# An antibody Fv against the charged surface of F1RD40

The binder covered a mostly polar surface of the target, UniProt F1RD40, where strands, loops and short helices placed lysines and an arginine among acidic residues, beside a small hydrophobic patch. All structures and changes in binding described here came from computation, not measurement.

Target: FNISVQSGYEAISQELCVVTCLKDLTSVVDIKTSSRPAMIGSLTDGSTETFWESGDEDKNKTKSITISCVKGINASYVSVHVDNSRDIGNKVTSMIFLCGKAVEDLCRIKQIDLDSRHMGWVTSELPGGDHHVIKIELKGPENTLRVRQVKVLGWKEGESIKIAGQISASVAQQKNCEA

Starting Fv: VH: QVQLVQSGAEVKKPGASVKVSCKASGYTFTDYDINWVRQATGQGLEWMGWMNPYTGDTYYAQKFQGRVTMTRNTSISTAYMELSSLRSEDTAVYYCAREGWDYNYFDYWGQGTTVTVSS VL: QSVLTQPPSVSAAPGQKVTISCSGSSSNIGENYVSWYQQLPGTAPKLLIYDNNKRPSGIPDRFSGSKSGTSATLGITGLQTGDEADYYCGTWDSSLSAGYVFGGGTKLTVL

Here is the predicted structure of the unmutated complex.
Amino acid sequence: FNISVQSGYEAISQELCVVTCLKDLTSVVDIKTSSRPAMIGSLTDGSTETFWESGDEDKNKTKSITISCVKGINASYVSVHVDNSRDIGNKVTSMIFLCGKAVEDLCRIKQIDLDSRHMGWVTSELPGGDHHVIKIELKGPENTLRVRQVKVLGWKEGESIKIAGQISASVAQQKNCEA
Amino acid sequence: QVQLVQSGAEVKKPGASVKVSCKASGYTFTDYDINWVRQATGQGLEWMGWMNPYTGDTYYAQKFQGRVTMTRNTSISTAYMELSSLRSEDTAVYYCAREGWDYNYFDYWGQGTTVTVSS
Amino acid sequence: QSVLTQPPSVSAAPGQKVTISCSGSSSNIGENYVSWYQQLPGTAPKLLIYDNNKRPSGIPDRFSGSKSGTSATLGITGLQTGDEADYYCGTWDSSLSAGYVFGGGTKLTVL
Repeated sequence: FNISVQSGYEAISQELCVVTCLKDLTSVVDIKTSSRPAMIGSLTDGSTETFWESGDEDKNKTKSITISCVKGINASYVSVHVDNSRDIGNKVTSMIFLCGKAVEDLCRIKQIDLDSRHMGWVTSELPGGDHHVIKIELKGPENTLRVRQVKVLGWKEGESIKIAGQISASVAQQKNCEA
Repeated sequence: QVQLVQSGAEVKKPGASVKVSCKASGYTFTDYDINWVRQATGQGLEWMGWMNPYTGDTYYAQKFQGRVTMTRNTSISTAYMELSSLRSEDTAVYYCAREGWDYNYFDYWGQGTTVTVSS
Repeated sequence: QSVLTQPPSVSAAPGQKVTISCSGSSSNIGENYVSWYQQLPGTAPKLLIYDNNKRPSGIPDRFSGSKSGTSATLGITGLQTGDEADYYCGTWDSSLSAGYVFGGGTKLTVL
């Protein structure tokens, strides 16, 4: 509600615009893994029965998933699904989330540690602003690790919020969903 | 503005060693691996190994195991490659190259150092 | 014999298009990212393509990369005389003696 900022009193339009929904943007972002790019399809196929498994292309270096957004794509959340209960020799016990304008200029957002039996989604809220790259650094006790899904939630510039009455893309952009 | 500047040409006899330097500027030296690649006259590129400047960890191509040593001095942002027990077939141009942030591609290269091994 | 096979030479006239192939195996091109390098006469190699199909800043979009199965392809459109160079593919090889490998190189002649 851009109008609520200006006037402070236009509650009817304000209520409707607050319910702006996040969209699944995973199909419109570029996803890179640190190794085994042939398995990237397992991260985005909507199935937790398939997996990406890290390979020796990443050497003894940090294993990672990097997400790049084109202009006009605004990521608000990134979610990663792991299953340490099934992936006994390929566990993920730590995730570090970073974002920035380019891969060489990333800032650390958050670290999430997982127990050895974790199964499910791990989600990080992304800071507002003009970031184009999200990186997830992955650590585990084994030489290889597995990730089963990645999702990116957010909004596209120029999309309007559906409410009764008129809204514009600039209103939706200013009232970015903050969950 | 990323730049890798290598030491000058070397002439060596068989059995000697050579140490080539590679001074980095325009970026944080310890953030990117340095790889070494050589090229004999009229031949293709041959990868020799990589070195992590932060940890000093190395990985050498099997062909050079036991003859190559890759080191660095982080205070002067300089990487080194030393090749021992030189033979005539080691005559080549030796390049340092910065590995990209996302591993296994070489985004900036030094100008090359010619090493000639002759009796 | 290179692990990655490239044609030794290709040629075309200015303004035309060429492709340069790079054939490997499941342990290299099949599972790992491919890069392409240009080496102008008397100079160091220069990165043209990384991550199969991405261009670093400063590389014009008339250079393109693609990958299918165990083969990769560099495409060059709008050929210029300044494109006359040697071109190398490169990738990580995950075989038992793991390491980085280059193709044998392709000499491009612009007629």

HC and LC mark the binder's heavy and light chains, each numbered sequentially. Every round began from the incumbent, the best design so far.

## The Arg36 and Glu57 region

Round 1 combined HC Thr55Ser, HC Asn104Ser and LC Glu31Tyr. HC Thr55 had no stable contact, HC Asn104 hydrogen-bonded to target Lys59 and the Glu57 backbone, and LC Glu31 formed a salt bridge with target Arg36. The modelled interface deteriorated sharply, leaving no reliable pose. Tyrosine removed a charge and serine shortened a polar side chain, so either could have been responsible.

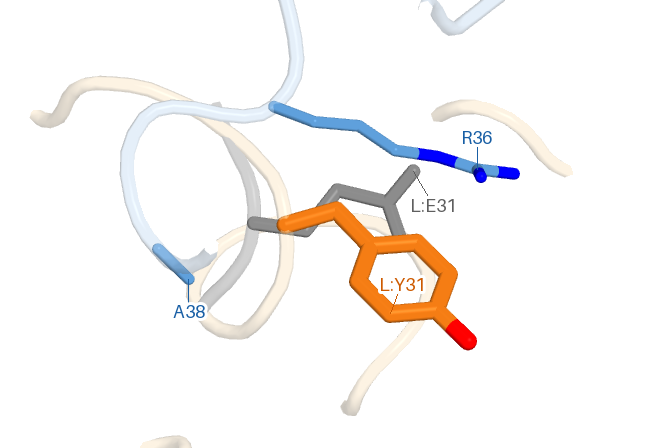
LC Glu31Tyr beside target Arg36 and Ala38, with the old side chain gray, the new one orange and target residues blue. Dashes in these pictures mark polar contacts in a single prediction; the description keeps to bonds found in a majority of the models.

Round 2 changed the same positions with HC Thr55Ser, HC Asn104Gln and LC Glu31Asp. This was predicted to destabilize the complex greatly, and the binder could not be placed with confidence. Each functional group was preserved, suggesting that side-chain size mattered somewhere in the set.

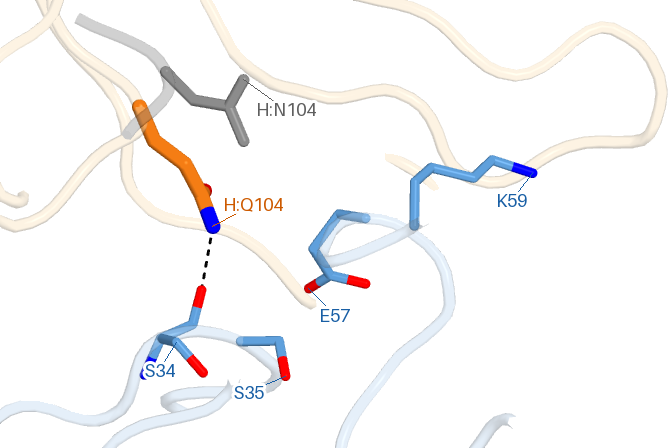
HC Asn104Gln with target Ser34, Ser35, Glu57 and Lys59.

Round 3 introduced HC Glu99Asp, Asp102Gln and Asn104Trp with LC Trp92Tyr. The two acids had paired with target Lys59 and Lys32, respectively, while HC Asn104 and LC Trp92 lay against target Glu57. The variant underperformed badly in silico and yielded no trustworthy structure. Lost charge pairing or crowding at HC 104 was plausible.

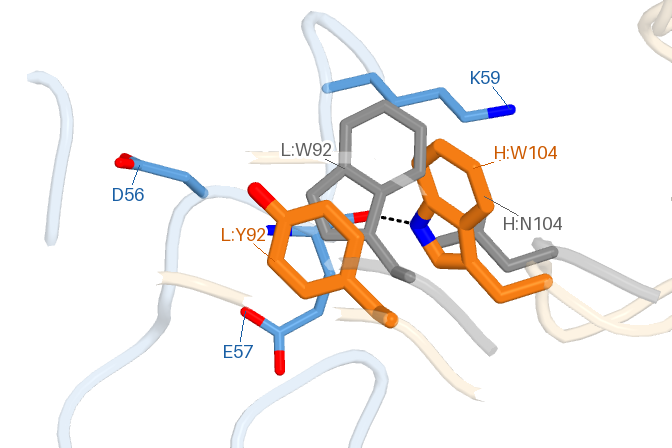
HC Asn104Trp and LC Trp92Tyr with target Asp56, Glu57 and Lys59.

Round 4 joined HC Thr55Ser to LC Glu31Asp, Asn32Lys and Ser35His. LC Glu31 had bridged to target Arg36 but sat near the like-charged Asp56, and LC Asn32 rested on target Glu57. The other two lacked steady contacts. The modelled interaction became much stronger, and all four substitutions were kept. LC Asp31 retained the bridge without the apparent repulsion, while LC Lys32 paired with target Asp56 and Glu57 despite lying near Arg36. Better charge matching probably contributed, although no substitution was tested alone.

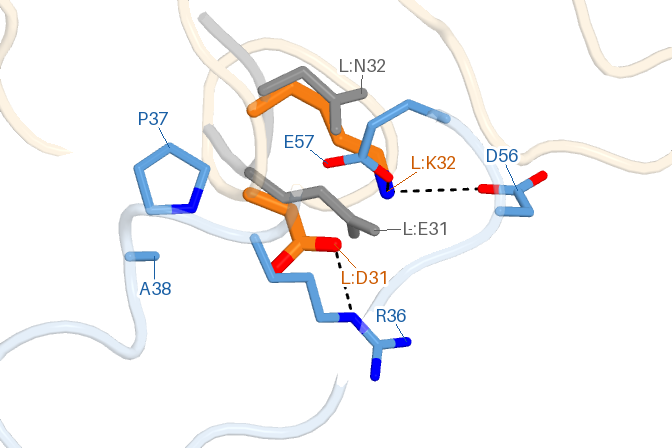
LC Asn32Lys and Glu31Asp with target Arg36, Asp56 and Glu57.

Round 5 made the reversions LC Lys32Asn and His35Ser and added LC Gly99His. Of the old residues, only the lysine had steadily engaged the target, through Asp56 and Glu57. The set was expected to reduce affinity severely. No dependable pose emerged. Losing those salt bridges was a likely cause, though the other changes could not be excluded.

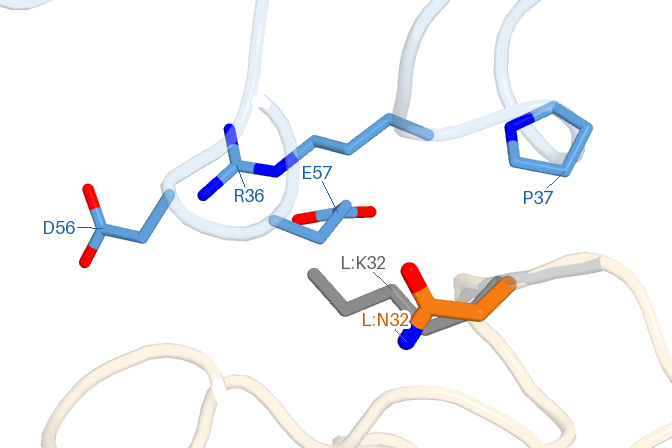
LC Lys32Asn with target Arg36, Pro37, Asp56 and Glu57.

## The heavy-chain loops, from Glu57 to Val103

Round 6 paired HC Trp101Phe with HC Asn104Pro. The tryptophan had leaned on target Val103 and hydrogen-bonded to its backbone, while the asparagine now only grazed target Ser34, Glu57 and Lys59. Predicted binding was essentially unchanged, so the incumbent stayed. HC Phe101 touched target Val103 and Glu104, and the proline brushed Glu57. Neighboring HC Tyr103 traded target Lys61 and Thr62 for Lys32 and Glu57, so gains may have offset losses.

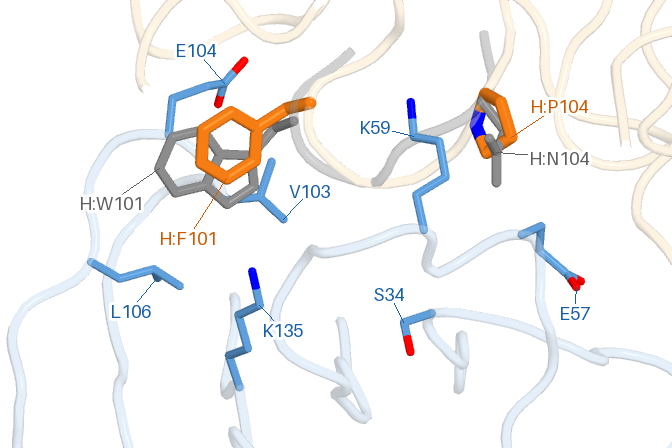
HC Trp101Phe and Asn104Pro with target Glu57, Val103 and Glu104.

Round 7 replaced the same two residues through HC Trp101Tyr and Asn104Pro, adding HC Asp31Arg at a position without a stable partner. It performed about as well as the incumbent in silico and was set aside. The tyrosine met target Val103, the proline Glu57, and the arginine the Glu104 backbone. Lost contacts with target Lys61 and Thr62 perhaps balanced these.

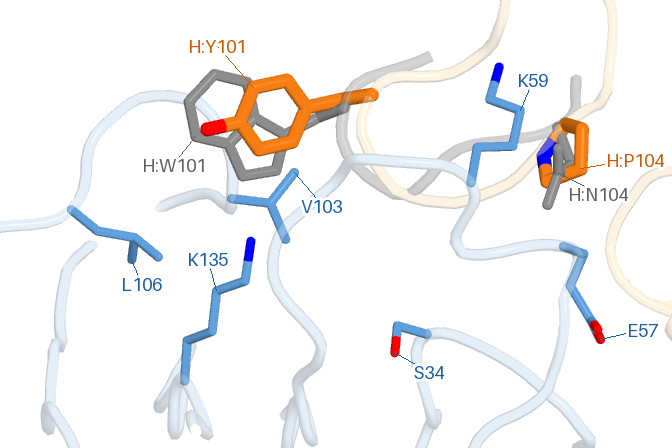
HC Trp101Tyr and Asn104Pro with target Glu57, Lys59 and Val103.

Round 8 again tried HC Trp101Tyr and Asn104Pro, now with HC Asn35His, another site without steady target contact. The modelled interface improved, and all three entered the incumbent. HC Tyr101 kept the Val103 contact and hydrogen-bonded to target Lys135 and, through its backbone, to target Lys32. HC Pro104 rested on target Glu57, and HC Asp102 gained a hydrogen bond to target Ser64. HC His35 made no stable contact, but the contrast with round 7 suggested that it might have helped position the loop.

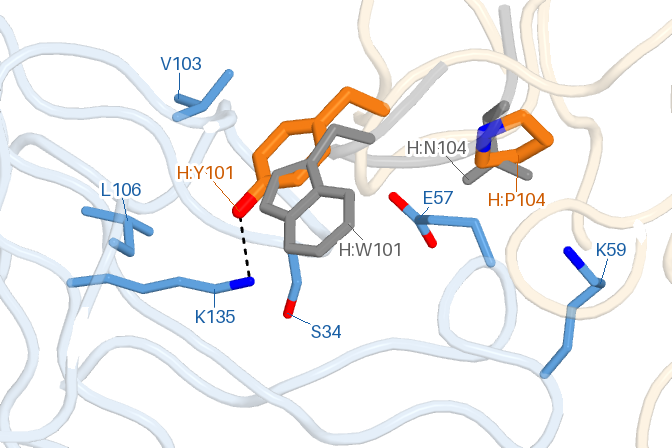
HC Trp101Tyr and Asn104Pro with target Glu57, Val103 and Lys135.

Round 9 tested HC Asp33Tyr and Asp102Gln, whose acids had formed salt bridges with target Lys59 and Lys135, respectively. The modelled interaction held level, and neither was adopted. The tyrosine lay against target Lys61, while the glutamine kept the Ser64 hydrogen bond and touched Lys135. Packing may have compensated for the bridges, which often contribute little when exposed to water.

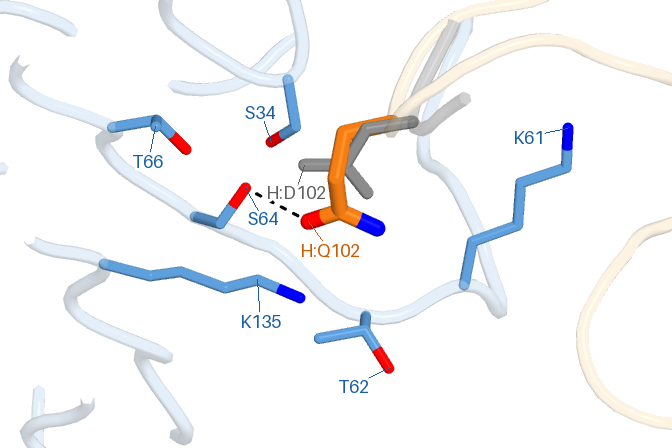
HC Asp102Gln with target Ser64, Thr66 and Lys135.

## CDR-H3, CDR-L3 and their surroundings

Round 10 combined HC Tyr101Trp with LC Tyr100Val. The HC tyrosine had engaged target Lys32, Val103 and Lys135, whereas the LC tyrosine had no steady partner. The pair was predicted to destabilize the complex. Tryptophan retained only Val103, and HC Asp102 switched from target Ser64 and Lys135 to Lys32. The larger ring may have fitted this loop arrangement poorly.

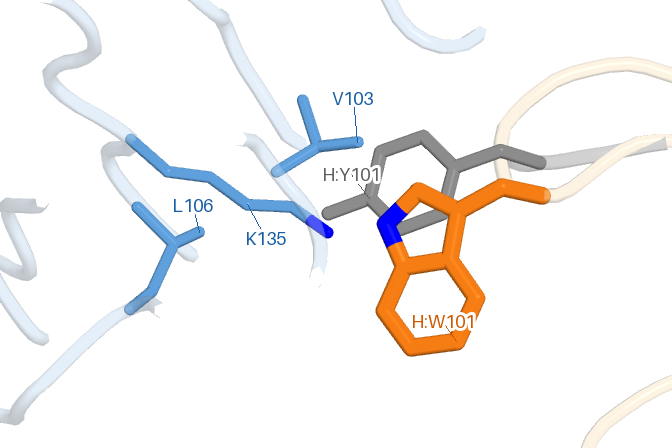
HC Tyr101Trp with target Val103, Leu106 and Lys135.

Round 11 changed that noncontacting LC residue alone, as Tyr100Ile. Expected affinity stayed about the same, and the incumbent remained. Isoleucine also made no stable contact, yet HC Tyr101 lost its contacts while HC Asp102 paired with target Lys32. The position seemed to influence the heavy-chain loop indirectly.

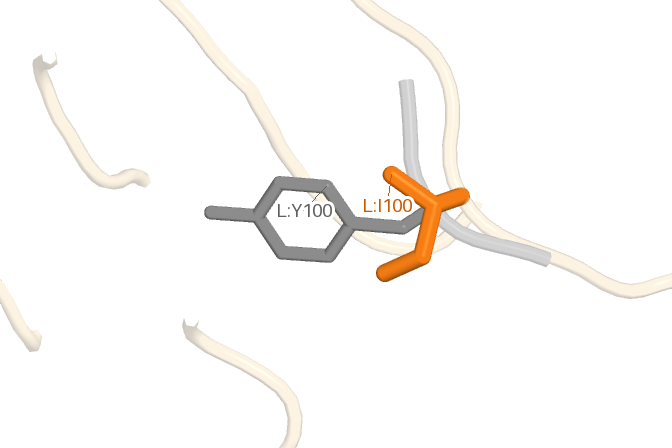
LC Tyr100Ile, with no target residue near enough to draw.

Round 12 brought together HC Asp31Arg and LC Tyr100Val, both at sites lacking steady contacts. The modelled interface neither improved nor deteriorated appreciably, and the pair was dropped. Arginine only skimmed target Glu104 and valine found no partner, consistent with peripheral roles.

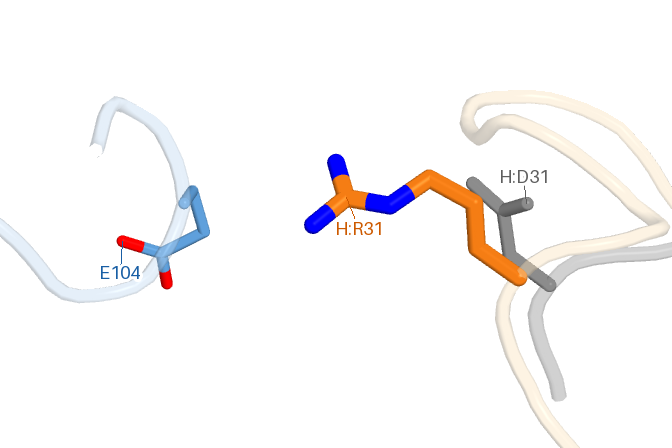
HC Asp31Arg with target Glu104.

Round 13 coupled LC Tyr100Val to HC Tyr101Phe, removing the hydroxyl from a residue that had hydrogen-bonded to target Lys135. The variant outperformed the incumbent in silico and replaced it. HC Phe101 kept the backbone bond to target Lys32 and nestled among target Lys32, Thr66, Val103, Leu106 and Lys135. LC Val100 still lacked a stable contact.

Round 10 differed only in having tryptophan at HC 101, so phenylalanine was the favored ring here. It probably suited the nonpolar surface formed by valine, leucine and the lysines' hydrocarbon stems. It had brought no net gain in round 6, however, so that fit seemed to depend on surrounding residues.

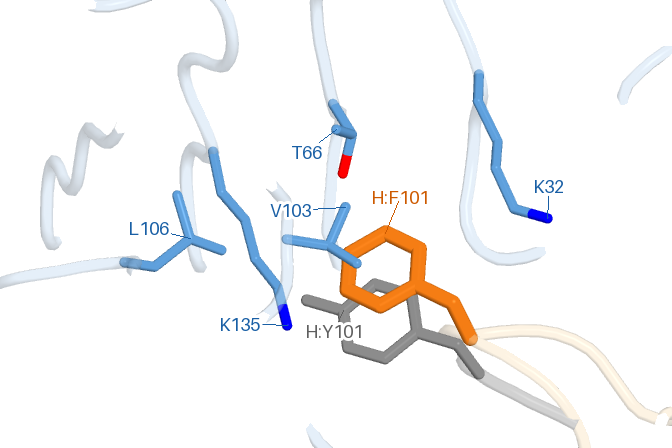
HC Tyr101Phe with target Lys32, Thr66, Val103, Leu106 and Lys135.

Round 14 tested LC Trp92Tyr alone. The tryptophan had hydrogen-bonded to target Asp56 and covered Asp56, Glu57 and Lys59. Predicted stability hardly moved, and tryptophan was retained. Tyrosine lost the hydrogen bond and the Lys59 contact but still lay against both acids, which was apparently sufficient.

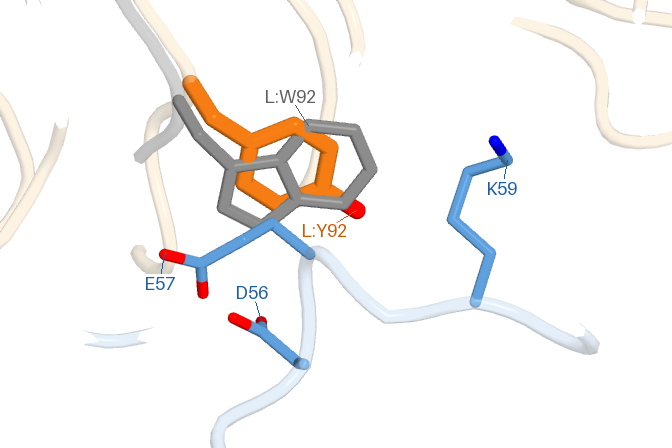
LC Trp92Tyr with target Asp56, Glu57 and Lys59.

Round 15 made HC Asp31Ser and Phe101Leu. The aspartate had lightly touched target Lys61, while the phenylalanine occupied the patch around target Val103 and Leu106. The modelled interaction got weaker. Serine had no stable partner, leucine reached only Val103, and HC Asp102 lost its bond to target Ser64. Hydrophobicity without a broad, flat ring was probably insufficient.

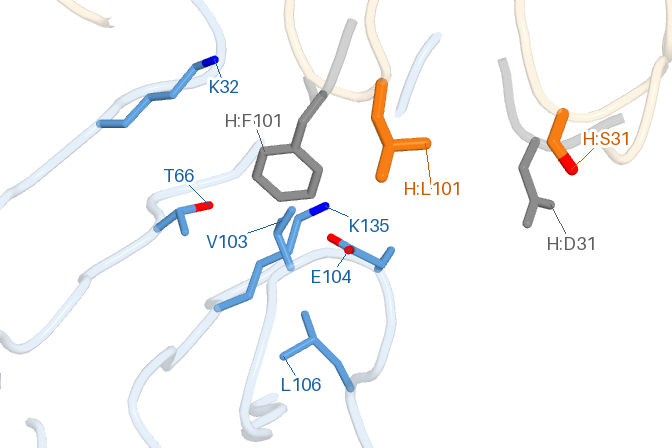
HC Phe101Leu and Asp31Ser with target Lys32, Thr66, Val103, Glu104, Leu106 and Lys135.

## The whole interface

The best design came from round 13 and far outperformed the start in silico, with a confidently predicted interface. It carried HC Asn35His, Thr55Ser, Trp101Phe and Asn104Pro, plus LC Glu31Asp, Asn32Lys, Ser35His and Tyr100Val.

Final Fv: VH: QVQLVQSGAEVKKPGASVKVSCKASGYTFTDYDIHWVRQATGQGLEWMGWMNPYSGDTYYAQKFQGRVTMTRNTSISTAYMELSSLRSEDTAVYYCAREGFDYPYFDYWGQGTTVTVSS VL: QSVLTQPPSVSAAPGQKVTISCSGSSSNIGDKYVHWYQQLPGTAPKLLIYDNNKRPSGIPDRFSGSKSGTSATLGITGLQTGDEADYYCGTWDSSLSAGVVFGGGTKLTVL

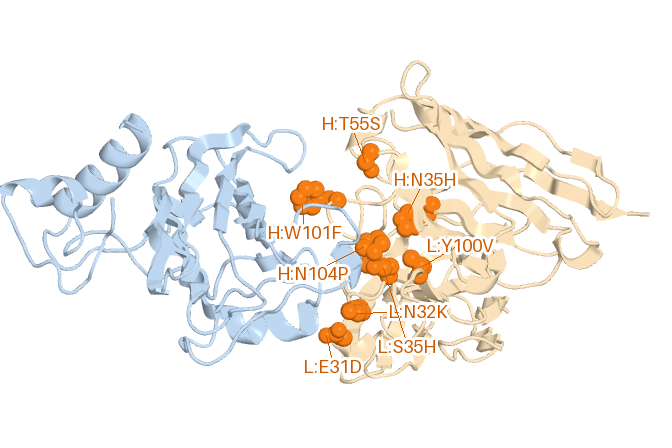
The final complex, with the target pale blue, the binder pale orange and side chains that differ from the start as orange spheres.

The predictions favored matched charges beside a well-seated aromatic ring: LC Asp31 for target Arg36, LC Lys32 for target Glu57, and HC Phe101 for the Val103 and Leu106 patch, in the company of HC His35, HC Pro104 and LC Val100. Binder acids at HC 99 and LC 51 met target lysines, while aromatics at HC 50, HC 103, LC 33 and LC 92 supplied packing. Tyrosine was tolerated at LC 92, as were neutral replacements at HC 33 and 102 together.

The predictions argued against leucine or a return to tryptophan at HC 101 in the remodelled loop. The largest predicted losses came from combinations that removed LC Lys32 or put serine, glutamine or tryptophan at HC 104, although none of those substitutions was tested alone.